# Building a helical minibinder against a MerR family regulator

The residue I would look at first on this target is a phenylalanine in a loop, because it gives a binder an aromatic surface right beside a greasy helical groove. The target is a MerR family DNA-binding transcriptional regulator from Alphaproteobacteria, a family that typically controls genes by binding their promoters.

Target sequence: MTRSAPPPTSISKAGTDERRRLYSTNELAASVGVTPRTVRFYEAQGLLQPQRAGIMRVYTYRDRARLALIRRGKRLGFSLQDIAEVLALYNVDPVRTEHARAAIKKARGRIAELEEKMTDLQQTLRELRKLEQQATAQLTTHQDDTGLKSRDKGRHR

Starting minibinder, 63 residues: EEITLEEAKKEAKEALKKKPGDPKLAFLLFAINFILENFDDEDDEKEKQSFAESVLKYLKKKQ

Predicted structure:
Amino acid sequence: MTRSAPPPTSISKAGTDERRRLYSTNELAASVGVTPRTVRFYEAQGLLQPQRAGIMRVYTYRDRARLALIRRGKRLGFSLQDIAEVLALYNVDPVRTEHARAAIKKARGRIAELEEKMTDLQQTLRELRKLEQQATAQLTTHQDDTGLKSRDKGRHR
Amino acid sequence: EEITLEEAKKEAKEALKKKPGDPKLAFLLFAINFILENFDDEDDEKEKQSFAESVLKYLKKKQ
């Protein structure tokens, strides 16, 4: 599908997987064309209510829709107070909130697993580098028995 | 007793005719159209109905 429609505005055309997409603050801001500071401002005003995954804010596609509606309302000249009053009428389905909470919990668990694997990989890489250095030192010691200059340079630096 | 968001749109239009230039009603109508245009999946129908009911309650209080 190579249509020119922007990906963030095609929520319903991408099927149910797009409707279950979760956004970070930066991703949400980019998807609507605002700054992350603007997103945090609307959260402080109570117009957006993200879920939390540890210290991370997690937004749903409904939060994206609310932000898009706010942005368009502001561009049309409506006051934030009028926008907020109308948005209060648009509630999130409790069943979808439970699905979002489950997805957040699963994502949090997966992130923790990946961070542990990254730490293990870094340690393994460090150990392999030590082995390489030790093997190289053994070869250099045998080869340096025929040349004295290499040892003198190391000692001066 | 079940209403559609299209029926709520009609009621919002009637309310705006009675109070032309009311910014809350104008934005309400804009928001209804936005939801109708962007949430047309069958999974969205219960949420749209909940919004429609809230709109009607809001319009009755404003009248």

All structures and binding outcomes below are computed, not measured, so whether any of these designs really binds is unknown.

## The site and the two binder helices

That phenylalanine is Phe78 of the target. Near it lie target residues Leu69, Gly73, Ile83 and Val86, and the binder's helix 2 covers this patch with Phe27, Phe30 and Phe34. The binder's helix 3 lies over target Leu89 and Tyr90. Charge frames the grease: target Arg19 and Arg62 face binder acids, while target Glu85 meets binder Lys24 and Tyr58.

Each step below is compared with the best design so far, which at first is the starting design.

## Helix 2 over the Leu69 patch

Step 1 combines histidine in place of Lys24, tryptophan in place of Ala31 and glutamine in place of Asp43. When this trio is modeled, the complex with the target is strongly destabilized. Lys24 had a salt bridge with target Glu85, whereas Ala31 and Asp43 made only slight contact. The model finds no reliable placement for the variant, so the loss can't be pinned on one substitution, though weakening the Lys24 charge pair may contribute. The starting design stays the reference.

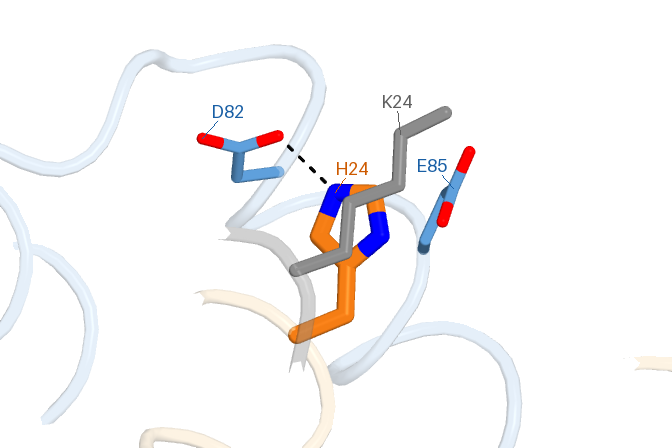
Close-up of histidine in place of Lys24, with the old side chain in gray, the new one in orange and target residues Asp82 and Glu85 in blue. The close-ups each come from a single predicted structure, whose polar contacts are dashed; a bond that most other predictions lack is treated as absent in the text.

Step 2 puts tyrosine in place of Phe34, arginine in place of Asp44 and tryptophan in place of Phe51. On the target, this is a probable severe impairment. Asp44 was paired with target Arg19 and Arg62, so arginine there likely brings repulsion, but the three changes aren't separated. The variant has no trustworthy pose, and nothing carries forward.

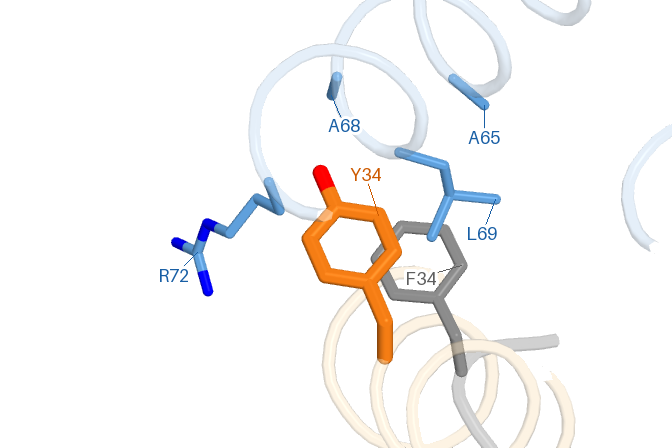
Close-up of tyrosine in place of Phe34, with target residues Ala65, Ala68, Leu69 and Arg72.

Step 3 is a single substitution, leucine in place of Phe34. Scoring against the target places it far below the best design so far, which is kept. Phe34 sits against target Leu69. Leucine is also greasy, so the loss may reflect its smaller size and missing ring; the uncertain pose shows no replacement contacts.

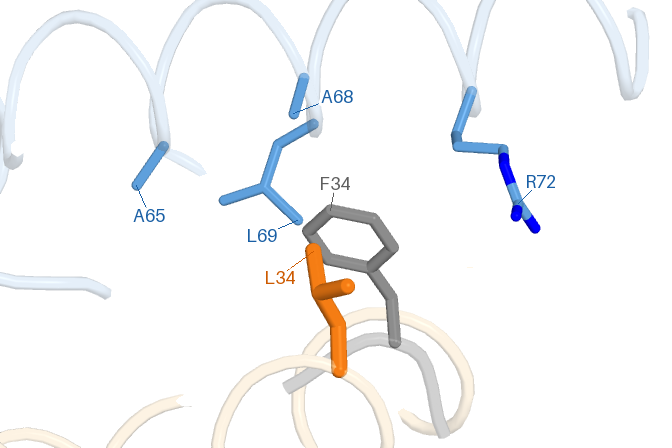
Close-up of leucine in place of Phe34, with target residues Ala65, Ala68, Leu69 and Arg72.

## Helix 3 beside Arg62 and Leu89

Step 4 brings phenylalanine in place of Ala26, lysine in place of Glu47 and arginine in place of Tyr58. When the three are modeled together, the complex is strongly destabilized, and the design is dropped. Ala26 touched target Phe78, Glu47 paired with target Arg62 and hydrogen-bonded to Tyr90, and Tyr58 hydrogen-bonded to Glu85. Lysine facing Arg62 is a plausible source of repulsion, but the blame remains shared.

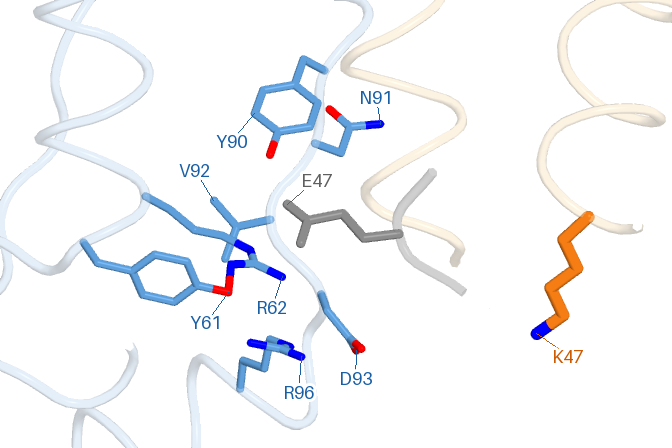
Close-up of lysine in place of Glu47, laid onto the earlier design's pose, with target residues including Arg62, Tyr90 and Val92.

Step 5 tests leucine in place of Phe51. On the target, it is a probable severe impairment, so Phe51 stays. That ring rests on target Leu89 and Tyr90, and leucine offers less surface and no aromatic face, which may be the cost in this background.

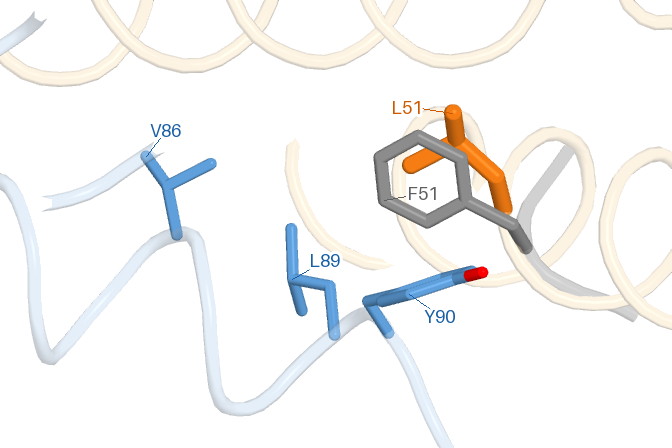
Close-up of leucine in place of Phe51, laid onto the earlier design's pose, with target residues Val86, Leu89 and Tyr90.

## The connecting loop and the middle of helix 2

Step 6 places histidine in place of Asp40, in the loop. Scoring against the target puts it about level with the best design so far, which remains unchanged. Asp40 only grazes target Ser12, and His40 holds no lasting contact, so little seems to be at stake here.

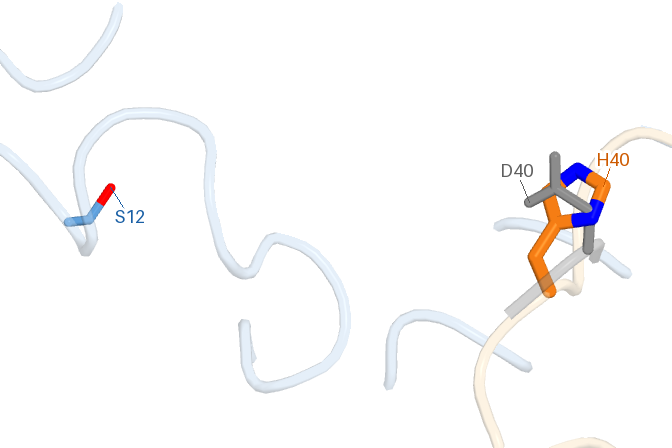
Close-up of histidine in place of Asp40, with target residue Ser12.

Step 7 is methionine in place of Ala31. When it is modeled, the complex is stabilized, and Met31 is carried forward. Ala31 barely reached target Leu69 and Val86; Met31 lies against both, and against Leu87 and Tyr90 too. The likely reason is that a longer greasy side chain covers more of a greasy surface.

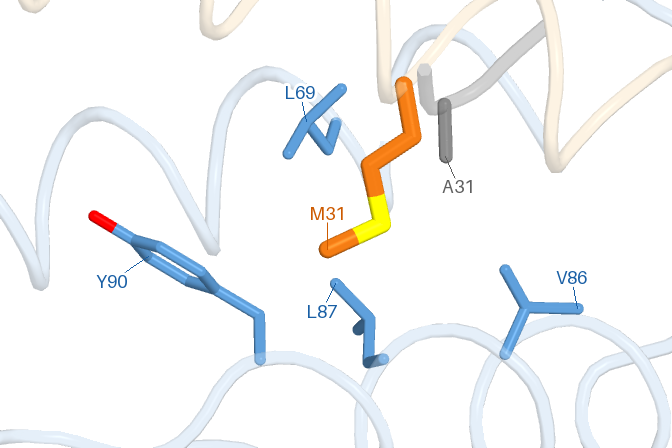
Close-up of methionine in place of Ala31, with target residues Leu69, Val86, Leu87 and Tyr90.

## Helix 3 from Leu89 to Arg19

Step 8 returns to leucine in place of Phe51, now alongside Met31. On the target, it is a probable improvement, and Leu51 is carried forward. Both side chains touch target Leu89 and Tyr90, so the contacts alone don't explain the gain. What differs from step 5 is Met31, which suggests that the preference at 51 depends on its surroundings.

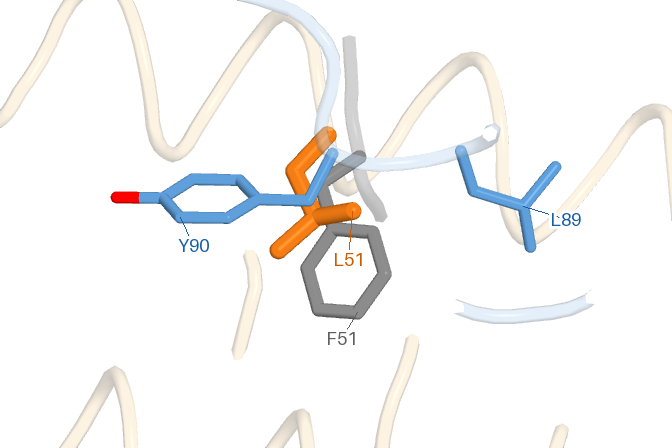
Close-up of leucine in place of Phe51, with target residues Leu89 and Tyr90.

Step 9 puts glutamate in place of Asp43. Scoring against the target places it about level with the best design so far, and Asp43 stays. Either acid forms a salt bridge with target Arg19, so the retained charge probably accounts for the small effect.

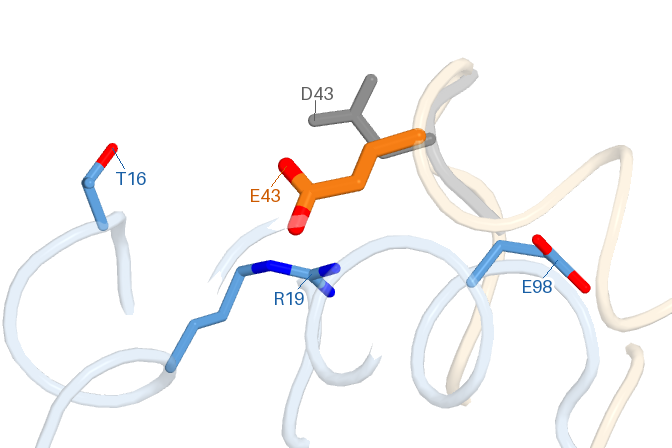
Close-up of glutamate in place of Asp43, with target residues Thr16, Arg19 and Glu98.

Step 10 joins methionine in place of Leu28, alanine in place of Lys46 and lysine in place of Glu47. When they are modeled together, the complex is strongly destabilized, and none is kept. Leu28 rested on target Val86, Lys46 had no steady partner, and Glu47 paired with target Arg62. Reversing the charge at 47 is again a reasonable suspect, not an isolated cause.

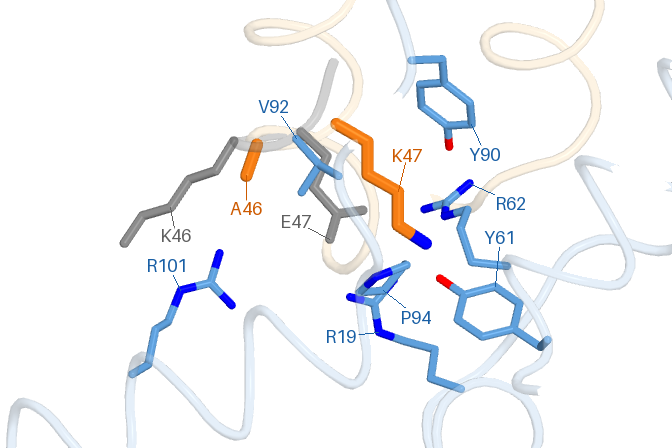
Close-up of lysine in place of Glu47 and alanine in place of Lys46, laid onto the earlier design's pose, with target residues including Arg62, Tyr90 and Val92.

Step 11 is lysine in place of Ser54. On the target, it is a probable wash, and Ser54 stays. Both residues rest against target Leu89, so the position seems to tolerate a longer, charged side chain.

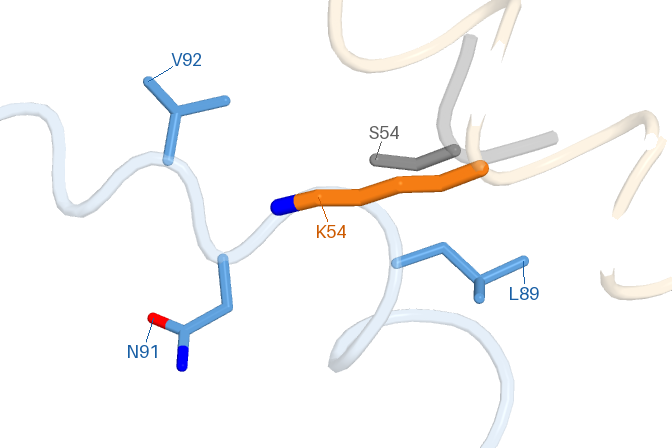
Close-up of lysine in place of Ser54, with target residues Leu89, Asn91 and Val92.

Step 12 sets tyrosine in place of Asp43. Scoring against the target places it far below the best design so far, so Asp43 remains. Tyrosine lacks the negative charge that Asp43 offers target Arg19, and losing that salt bridge is the likeliest reason.

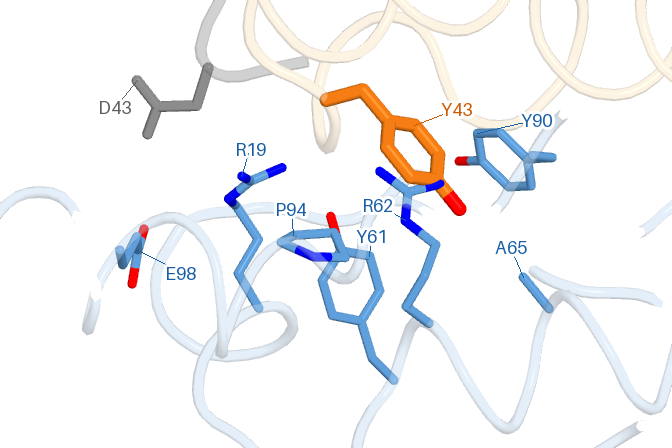
Close-up of tyrosine in place of Asp43, laid onto the earlier design's pose, with target residues including Arg19, Arg62 and Glu98.

## The Leu69 patch and the arginines together

Step 13 combines tyrosine in place of Phe34, glutamate in place of Asp43 and tyrosine in place of Asp44. When they are modeled, the complex is strongly destabilized, and the best design so far holds. Glu43 alone was roughly neutral in this same background, so suspicion moves to the other two or to the combination. Phe34 lay against target Ile11, Ala68 and Leu69, and Asp44 paired with Arg19; tyrosine at 44 gives up that charge.

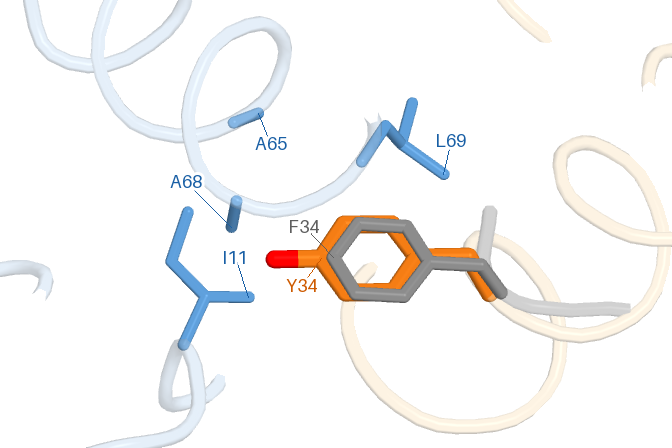
Close-up of tyrosine in place of Phe34, laid onto the earlier design's pose, with target residues Ile11, Ala65, Ala68 and Leu69.

Step 14 has arginine in place of Pro23, arginine in place of Phe34 and tyrosine in place of Phe39. On the target, this is a probable severe impairment, and nothing is kept. Pro23 made only light contact, while Phe39 rested on target Tyr61 and Ala65. Putting a charge at 34, among greasy target residues, may well hurt, but the set doesn't isolate it.

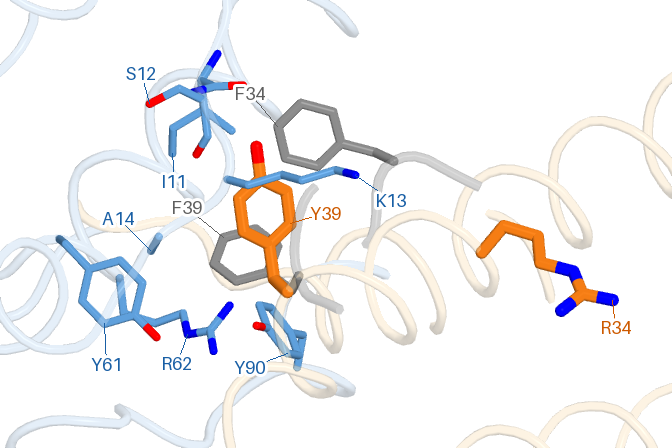
Close-up of tyrosine in place of Phe39 and arginine in place of Phe34, laid onto the earlier design's pose, with target residues including Ile11, Tyr61 and Arg62.

## Glu85, Arg72 and the edges of the groove

Step 15 is leucine in place of Tyr58. Scoring against the target places it far below the best design so far, so Tyr58 stays. Tyr58 hydrogen-bonds to target Glu85 and rests on Leu89; Leu58 only grazes Leu89. Leucine's side chain can't form that hydrogen bond, which probably explains much of the loss.

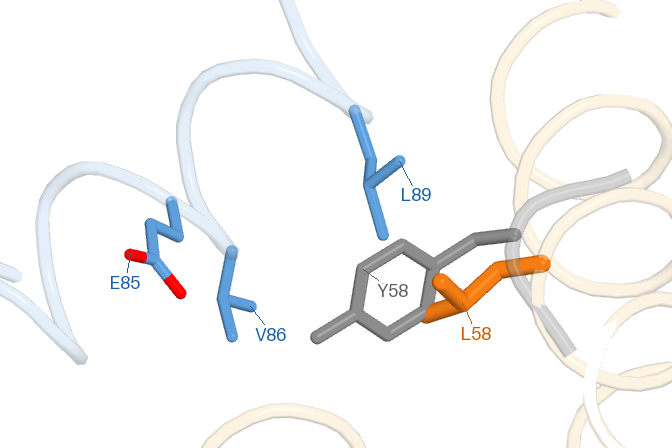
Close-up of leucine in place of Tyr58, with target residues Glu85, Val86 and Leu89.

Step 16 combines isoleucine in place of Phe30, glutamate in place of Asp43 and isoleucine in place of Ser50. When they are modeled together, the complex is stabilized, and all three are carried forward. Ile30 swaps contacts with target Leu69, Arg72 and Leu76 for Arg72 and Phe78. Glu43 keeps its salt bridge with Arg19 despite sitting near target Asp17, and binder Asp41 gains one with Arg19. Ile50 has no steady contact. Since Glu43 alone was about neutral, the gain probably needs Ile30, Ile50 or the combination, and the contacts don't say which.

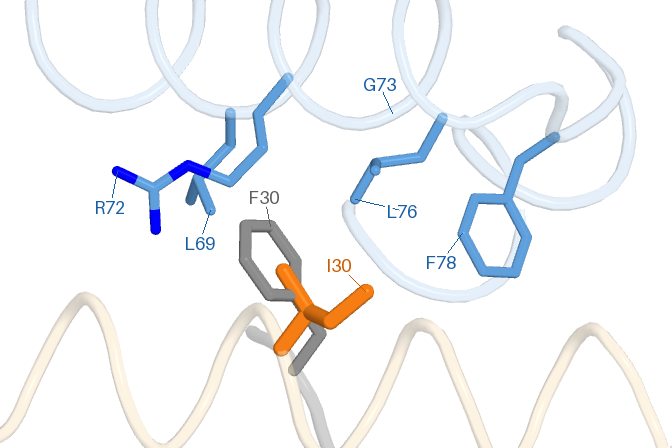
Close-up of isoleucine in place of Phe30, with target residues Leu69, Arg72, Gly73, Leu76 and Phe78.

That makes the step 16 design the best overall, with a large predicted improvement over the start. It carries Ile30, Met31, Glu43, Ile50 and Leu51.

Final design: EEITLEEAKKEAKEALKKKPGDPKLAFLLIMINFILENFDDEEDEKEKQILAESVLKYLKKKQ

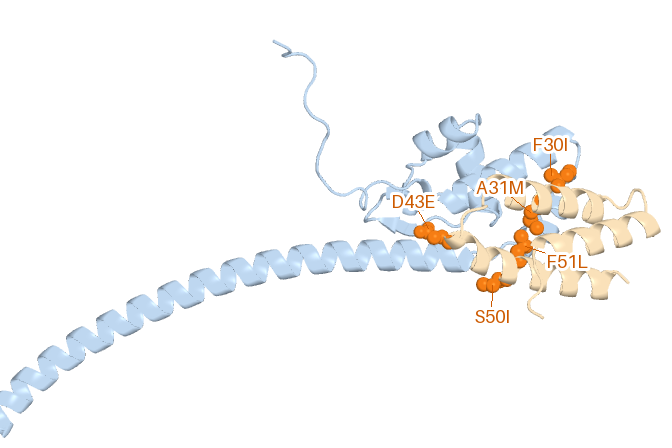
The whole final complex, with the target in pale blue, the binder in pale orange and the side chains that differ from the start as orange spheres.

## What this target wants from a binder

The predictions favor a greasy helix 2 over target Leu69, Phe78 and Val86. Phe34 is the clearest anchor: leucine alone fails there, and tyrosine and arginine appear only in failing combinations. Methionine suits position 31. Isoleucine at 30 is acceptable in the final combination, though its own effect is unknown.

On helix 3, they favor an acid at 43 facing target Arg19, with aspartate and glutamate about equal and tyrosine poor. Acids at 44 and 47 also fit target Arg19 and Arg62; replacements there fail only in company, so that lesson is less certain. Tyr58 looks worth keeping for target Glu85. Leucine at 51 is favored once Met31 is present, but not before, so it pays to retest a position after its surroundings change. Positions 40 and 54 look forgiving.

What to avoid, on these predictions, is losing the negative charge opposite Arg19, and probably also placing positive charge near the target's arginines or polar groups against the Leu69 patch.